Target, a bacterial Roadblock/LAMTOR2 domain-containing protein: MFQAVLKEIVENTEGGIATLLMDFEGIAVDSYSRNGAEFDISTIGAEFSVVLKSIQRAAEMLEAGPTAEVAIQAEKVTTLIRVVNNAYFVAFSMSPDANMGKARYMLRTKVPLLLKELS

Starting binder, a 126-residue nanobody: EVQLVESGGGVVQPGGSLRLSCAASGFTISRVIMYWYRQAAGIERELIASITGGGTTNYVDSVKGRFTISRDNSENTMYLQMNSLRAEDTGLYYCARQAGGTSPSDLLNRKRNDYWGQGTLVTVSS

The predicted pose of the binder on its target:
């Protein structure tokens, strides 16, 4: 169940706001938002797919291998993006004062459960 | 190519039931968020229900408790079970999915590339 995993990531990270599972064509698969409000990050998730493709191009120029994670730390929201495989990624938005170590732990331990369902 | 084909519409009396189908091809229905919309005459299409890739459903208040979204992943088909139908449920019913792109410019335009079926007509009348 995608949403149960996405919910767990948000609910177990203090300051967690929302998670989005999306493919690199910009198609949302599932999402969860803490408030349950109509607002969700799927509208902006397509922008993440474009950004990730650009970052991967730079990584290839460095011969760094596939991108695993991108962090966007902004004044009002921090977003961690974890690449699930060559087709999907998870974006996790949180408050800027959220515990980044916990957020990365949640992504590292829970995202493989999503991969099992996607393969 | 992405195709969506709605079926199951018809004429039914108030209080009756219908089950709509949305047959999808060109993509896997359990890997996207799918939507049901309806359009009454003279009114813009309104979203009435959705189902995520993981199977989580959402409904607008006007249909909650009366309509149920479901799907059969092996047949790549989504359904809308409509019960306790009312005259105001009359309209053209569409299934839809979010558009995607194969290039950066396509992804930046995704809002304008939603995929829709041709619709199936539901008429609730005595």
């Amino acid at each position: 169940m995608f949403q149960a995993v996405l919910k767990e990531i948000v609910e177990n990270t203090e300051g967690g706001i929302a998670t989005l599972l999306m493919d690199f064509e910009g198609i949302a698969v599932d999402s969860y938002s803490r408030n349950g409000a109509e607002f969700d990050i799927s509208t902006i998730g397509a922008e993440f797919s474009v950004v990730l493709k650009s970052i991967q191009r730079a990584a290839e120029m460095l011969e760094a291998g596939p991108t695993a994670e991108v962090a966007i730390q902004a004044e009002k929201v921090t977003t961690l993006i974890r690449v699930v495989n060559n087709a999907y990624f998870v974006a996790f938005s949180m408050s800027p004062d959220a515990n980044m170590g916990k957020a990365r732990y949640m992504l590292r331990t829970k995202v493989p459960l999503l991969l099992k369902e996607l393969s | 190519e992405v195709q969506l084909v709605e079926s199951g519409g018809g004429v039914v009396q108030p209080g009756g039931s219908l089950r709509l189908s949305c047959a999808a091809s060109g993509f896997t229905i359990s890997r996207v968020i799918m939507y049901w919309y309806r359009q009454a005459a003279g009114i813009e299409r309104e979203l009435i229900a959705s189902i995520t890739g993981g199977g989580t459903t959402n409904y607008v208040d006007s249909v909650k408790g009366r309509f149920t979204i479901s799907r059969d992943n092996s047949e790549n088909t989504m359904y809308l079970q409509m019960n306790s139908l009312r005259a105001e449920d009359t309209g053209l019913y569409y299934c839809a999915r979010q558009a995607g792109g194969t290039s950066p410019s396509d992804l930046l335009n995704r809002k304008r590339n939603d995929y829709w079926g041709q619709g199936t007509l539901v008429t609730v009348s005595s």

Numbering runs sequentially along each chain, without an antibody scheme. The site centres on the target's Glu25 to Ala28 loop and the strand residues Val29 and Asp30. Binder Ile33 (CDR1), Gly53 (CDR2) and Gly101 (CDR3) make backbone-to-backbone hydrogen bonds with target Ala28, Val29 and Glu25, respectively. Target helices add Gln3, Thr43, Val50, Glu117 and Leu118. All structures and binding effects here are computed and would need confirming by experiment.

Each variant is compared with the reference, meaning the best design so far.

## Variant 1: position 54

Following p.Gly54Arg, predicted affinity falls sharply relative to the starting design. Binder Gly54 hydrogen-bonds to target Asp30 through its backbone, whereas the arginine variant has no reliable binding pose. This spot may lack room for a long side chain, or need a backbone conformation that suits glycine.

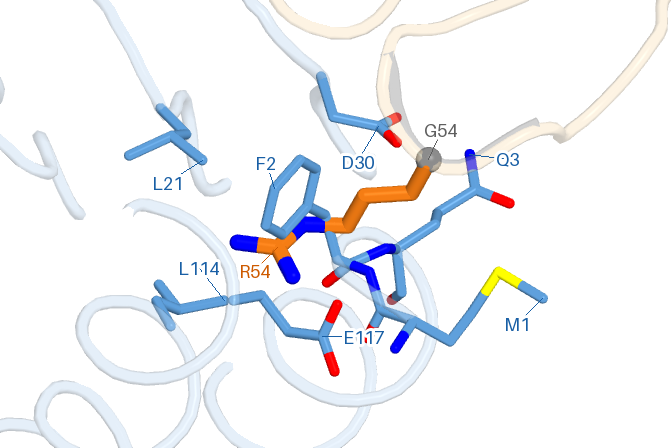
p.Gly54Arg overlaid on the reference pose, with the old residue gray, the new orange, and target residues including Phe2, Gln3 and Asp30 blue. The close-ups each come from a single predicted structure, whose polar contacts are dashed; some don't hold up in repeat predictions, and the text doesn't count them.

## Variant 2: position 32

p.Val32Ala is a predicted gain for binding and becomes the reference. Valine rests against target Ile27, while alanine only grazes Ile27, Ala28 and Val29. Elsewhere, binder Arg97 now meets target Ile27, and binder Leu107 meets target Glu47. The smaller side chain may let its neighbours settle closer.

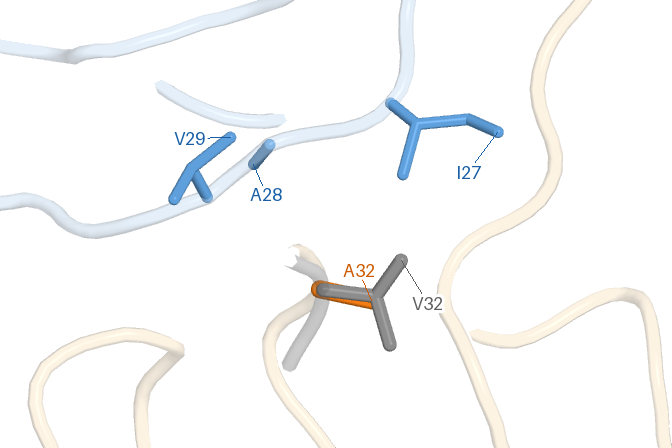
p.Val32Ala beside target Ile27, Ala28 and Val29.

## Variant 3: positions 31, 54 and 107

Carrying p.Arg31Trp + p.Gly54Trp + p.Leu107Tyr, the binder is expected to attach far less firmly. In the reference, binder Arg31 bonds to the target's Glu117 backbone and leans on its Leu118, while binder Leu107 covers target Ala46, Glu47 and Val50. No convincing complex emerges with the aromatics. Losing Gly54 could be enough, but the effects cannot be separated.

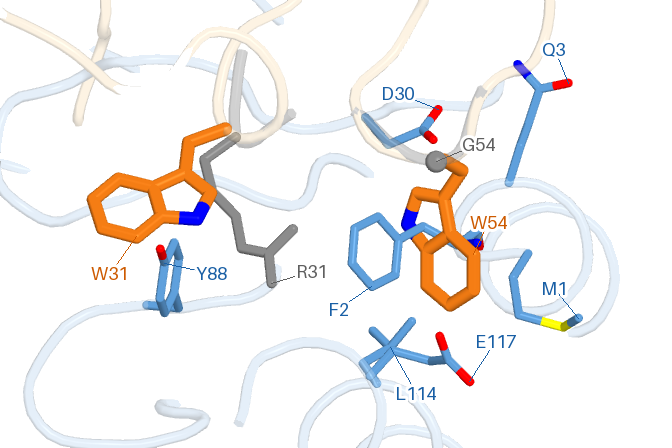
p.Arg31Trp + p.Gly54Trp overlaid on the reference pose, near target Phe2, Asp30 and Glu117.

## Variant 4: position 53

Introducing p.Gly53Tyr is predicted to lower binding greatly. Binder Gly53 pairs its backbone with that of target Val29, and with tyrosine the binder's placement becomes uncertain. Such pairing brings the chains very close, probably too close for a ring.

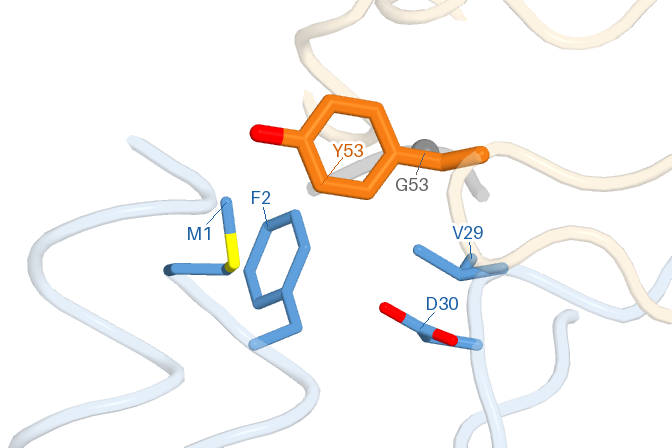
p.Gly53Tyr with target Met1, Phe2, Val29 and Asp30.

## Variant 5: positions 52, 54 and 110

Applied to the reference, p.Thr52Met + p.Gly54Met + p.Arg110Asp strongly disfavors modelled binding, and no dependable pose remains. Methionine lacks the hydroxyl that binder Thr52 offers target Asp30, and aspartate reverses the charge behind binder Arg110's salt bridge to target Glu47. Either could hurt, as could adding bulk at Gly54.

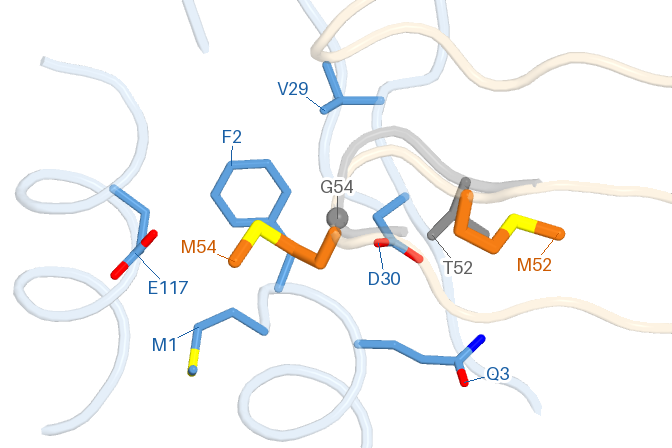
p.Thr52Met + p.Gly54Met overlaid on the reference pose, near target Gln3, Val29 and Asp30.

## Variant 6: positions 31, 52 and 98

Computed affinity drops steeply following p.Arg31Met + p.Thr52Trp + p.Gln98Ser. The complex is poorly defined even with Gly54 intact. Binder Gln98 only skims the target in the reference, so the likelier causes are disturbing Thr52's bond to target Asp30 or Arg31's to target Glu117, though neither is tested alone.

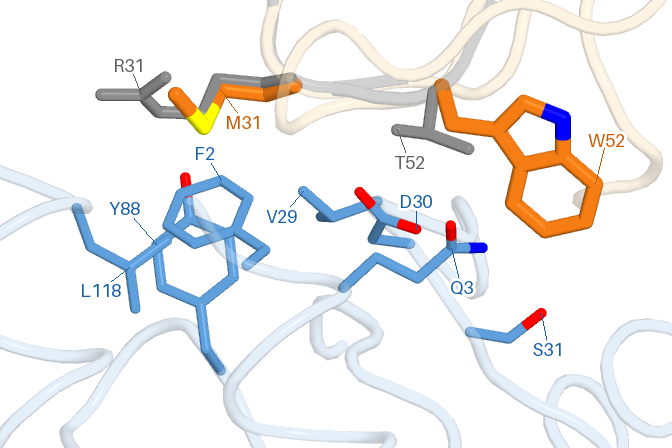
p.Arg31Met + p.Thr52Trp with target residues including Val29, Asp30 and Leu118.

## Variant 7: positions 99, 100 and 101

p.Ala99Gln + p.Gly100Tyr + p.Gly101Val is a computed gain for binding, and all three replacements enter the reference. Binder Ala99 and Gly100 hardly reach the target. Their successors do much more: Gln99 bonds to the target's Glu25 backbone and lies against its Ile27. Tyr100 pairs backbones with target Gly26, hydrogen-bonds to Asp40 and Thr43, and rests on the helix at Ser42, Thr43 and Ala46.

Binder Val101 gives up glycine's backbone bond to target Glu25 and finds no steady partner. The new contacts plausibly outweigh that loss, but credit belongs to the set.

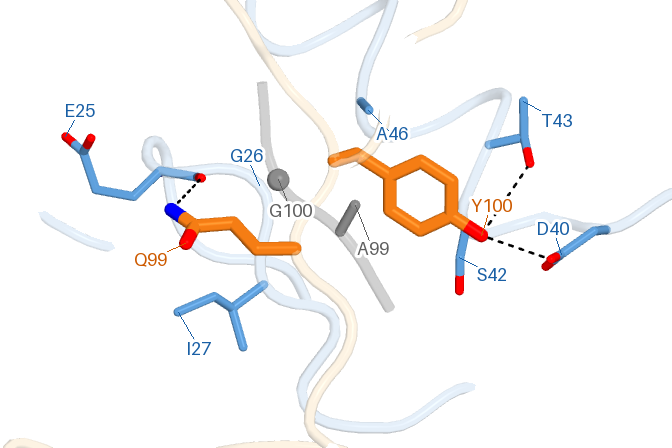
p.Ala99Gln + p.Gly100Tyr with target residues including Glu25, Gly26, Ile27, Asp40 and Thr43.

## Variant 8: position 32

With p.Ala32Tyr, the binder is predicted to attach much less firmly. Alanine's light contact with target Ile27 to Val29 gives way to an unresolved pose. Since alanine also outperforms valine, limited space is the simplest reading.

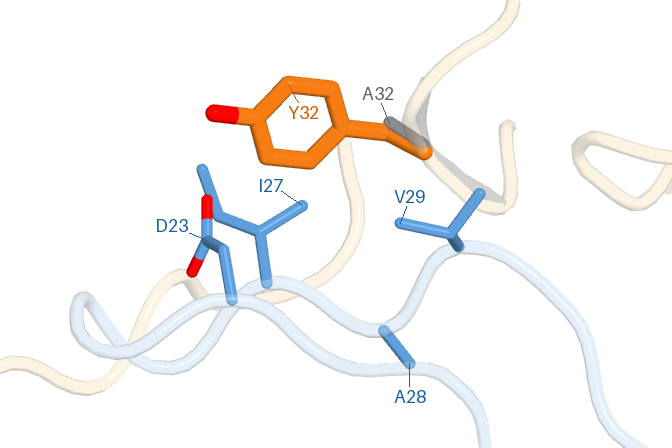
p.Ala32Tyr overlaid on the reference pose, near target Asp23, Ile27, Ala28 and Val29.

## Variant 9: positions 31, 53 and 56

Introducing p.Arg31Tyr + p.Gly53Ala + p.Thr56Gln lowers predicted binding by a wide margin. Binder Tyr31 keeps arginine's contact with target Leu118, adds Phe2, and bonds to the backbone of Glu117 instead of Leu118. Binder Ala53 retains the backbone bond to target Val29 while pressing against Phe2 and Val29. Binder Gln56 engages target Gln3 as threonine does.

These contacts do not explain the loss. Strain from the methyl at position 53 is one possibility.

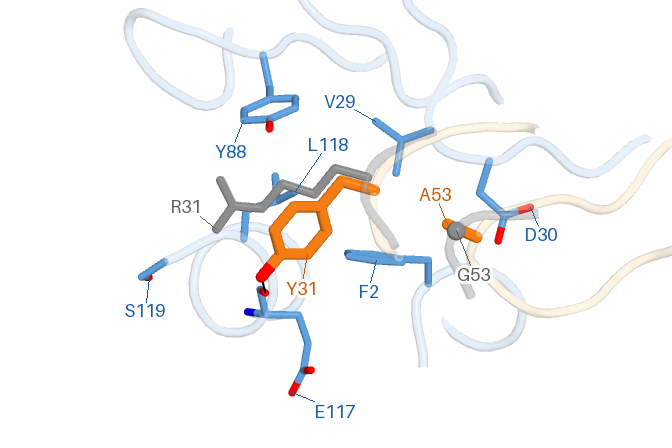
p.Arg31Tyr + p.Gly53Ala with target residues including Phe2, Val29, Glu117 and Leu118.

## Variant 10: position 54

Applied to the reference, p.Gly54Asp heavily disfavors computed binding. Glycine's backbone bond to target Asp30 is replaced by no credible arrangement. Repulsion between the aspartates may contribute, but arginine fails too, which points more to space or backbone geometry.

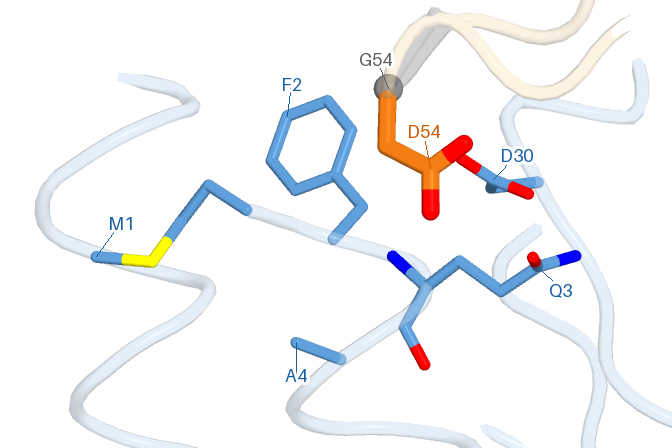
p.Gly54Asp overlaid on the reference pose, near target Phe2, Gln3 and Asp30.

## Variant 11: position 97

Expected affinity decreases sharply following p.Arg97Lys. Binder Arg97 lies against target Ile27, and the lysine variant cannot be placed with confidence. Positive charge alone is apparently insufficient. Side-chain shape may matter, though the contacts leave the size of the loss unexplained.

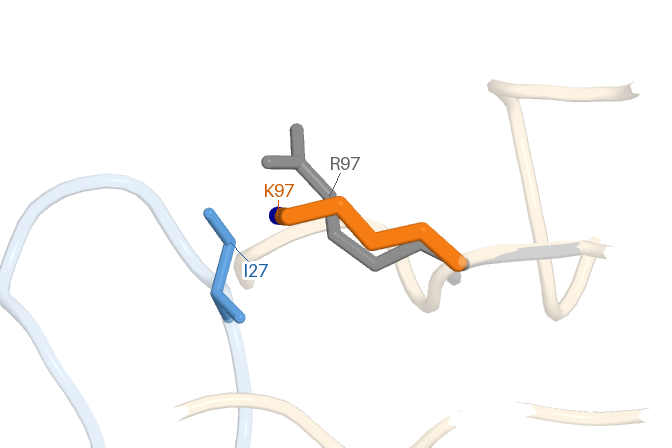
p.Arg97Lys overlaid on the reference pose, beside target Ile27.

## Variant 12: position 102

p.Thr102Val is roughly binding-neutral in the prediction and is not kept. Swapping hydroxyl for methyl trades a hydrogen bond to target Lys53 for nonpolar contact with target Ala46, while binder Leu107 loses target Val50. The changes seem to cancel.

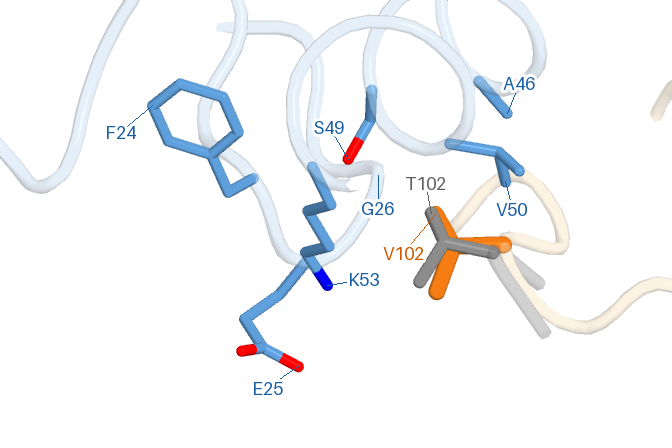
p.Thr102Val with target residues including Ala46, Val50 and Lys53.

## Variant 13: position 30

Carrying p.Ser30Leu, the binder is expected to attach about as firmly, so the reference stands. Both side chains merely brush target Phe2 and Val29, suggesting a peripheral position. Binder Tyr100 loses its hydrogen bond to target Thr43 at no evident cost.

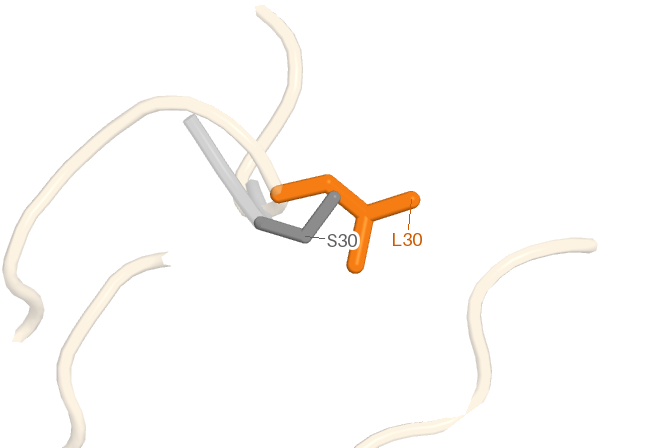
p.Ser30Leu, with no target residue near enough to draw.

## Variant 14: position 54

Introducing p.Gly54Tyr greatly lowers modelled binding. The pose in which glycine bonds to target Asp30 is no longer reliably found. Basic, acidic and aromatic replacements have now each failed alone, implying a need for glycine itself.

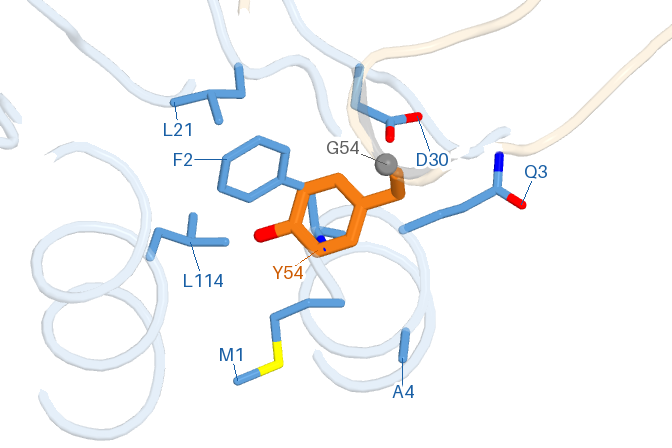
p.Gly54Tyr overlaid on the reference pose, near target Phe2, Gln3 and Asp30.

## Variant 15: position 107

Applied to the reference, p.Leu107Asp favors predicted binding and is carried forward. Leucine sits against target Glu47 and Val50, whereas aspartate has no lasting target contact. Binder Thr102 now reaches target Ala46 and binder Pro104 reaches target Val50, although Tyr100's bond to target Thr43 goes. Aspartate may prefer solvent, letting CDR3 fit the helix differently.

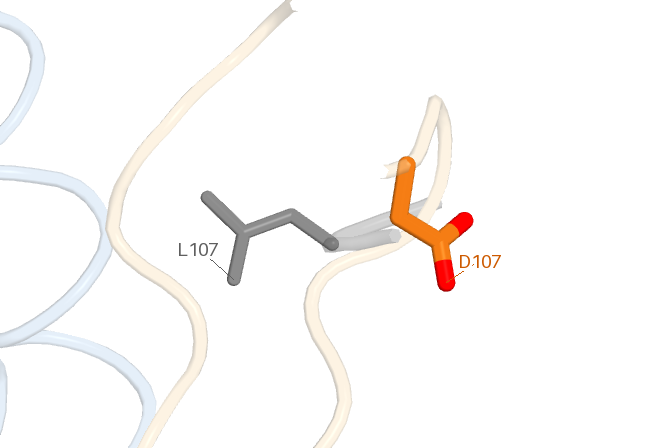
p.Leu107Asp with the previous binder overlaid on the new pose and no target residue near enough to draw.

## Variant 16: positions 30, 97 and 100

Predicted affinity increases following p.Ser30Ile + p.Arg97Leu + p.Tyr100Gly, making this the reference. Binder Ile30 has no steady contact, and Leu97 takes over arginine's packing against target Ile27, a natural hydrophobic match. Gly100 sheds tyrosine's contacts with target Asp40, Ser42, Thr43 and Ala46 but keeps the backbone bond to Gly26.

Binder Phe27, Gln99 and Thr102 gain packing against target Ile27, Gly26 and Glu25, respectively. A closer fit around this loop may explain the gain, which cannot be assigned to one replacement.

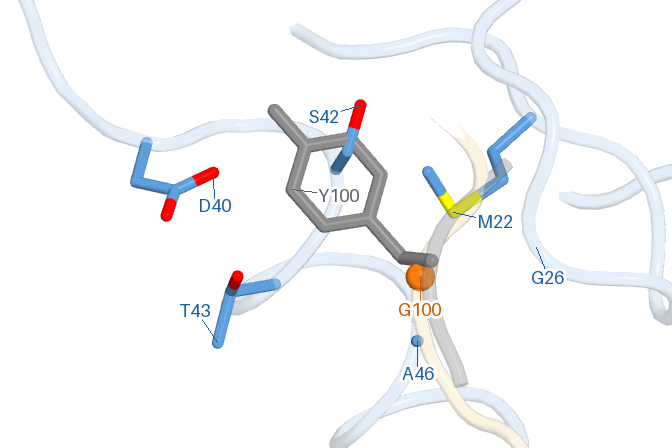
p.Tyr100Gly with target residues including Gly26, Asp40, Ser42 and Thr43.

## The resulting design

Variant 16 is the best overall, with predicted binding far better than the start. It carries p.Ser30Ile + p.Val32Ala + p.Arg97Leu + p.Ala99Gln + p.Gly101Val + p.Leu107Asp, with position 100 back to glycine.

Final sequence: EVQLVESGGGVVQPGGSLRLSCAASGFTIIRAIMYWYRQAAGIERELIASITGGGTTNYVDSVKGRFTISRDNSENTMYLQMNSLRAEDTGLYYCALQQGVTSPSDDLNRKRNDYWGQGTLVTVSS

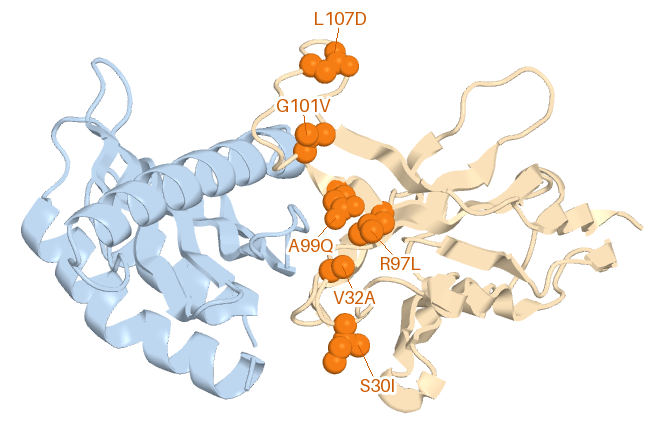
The whole final complex, target pale blue and binder pale orange, with side chains that differ from the start as orange spheres.

## What this target wants

The predictions favor close backbone contact along target Glu25 to Asp30. Binder Ile33, Gly53 and Gly100 pair with target Ala28, Val29 and Gly26, and binder Gln99 bonds to the target's Glu25 backbone. Target Asp30 takes hydrogen bonds from the binder's small, polar Thr52 and the Gly54 backbone.

Target Ile27 is the hydrophobic centre, surrounded by binder Phe27, Leu97 and Gln99, with a small residue preferred at binder position 32. At the edges, binder Arg31 holds target Glu117 and Leu118, and binder Arg112 forms a salt bridge with target Asp40. Binder position 107 does better with aspartate than leucine, while positions 30 and 102 tolerate the changes tried.

The predictions argue against replacing Gly54, adding bulk at 32 or 53, or putting lysine at 97. Replacements of Arg31 and Thr52 fail only in combinations, so the case for keeping them is weaker. Extra side-chain contacts are a poor guide here, and leaving the backbones room to meet appears to matter more.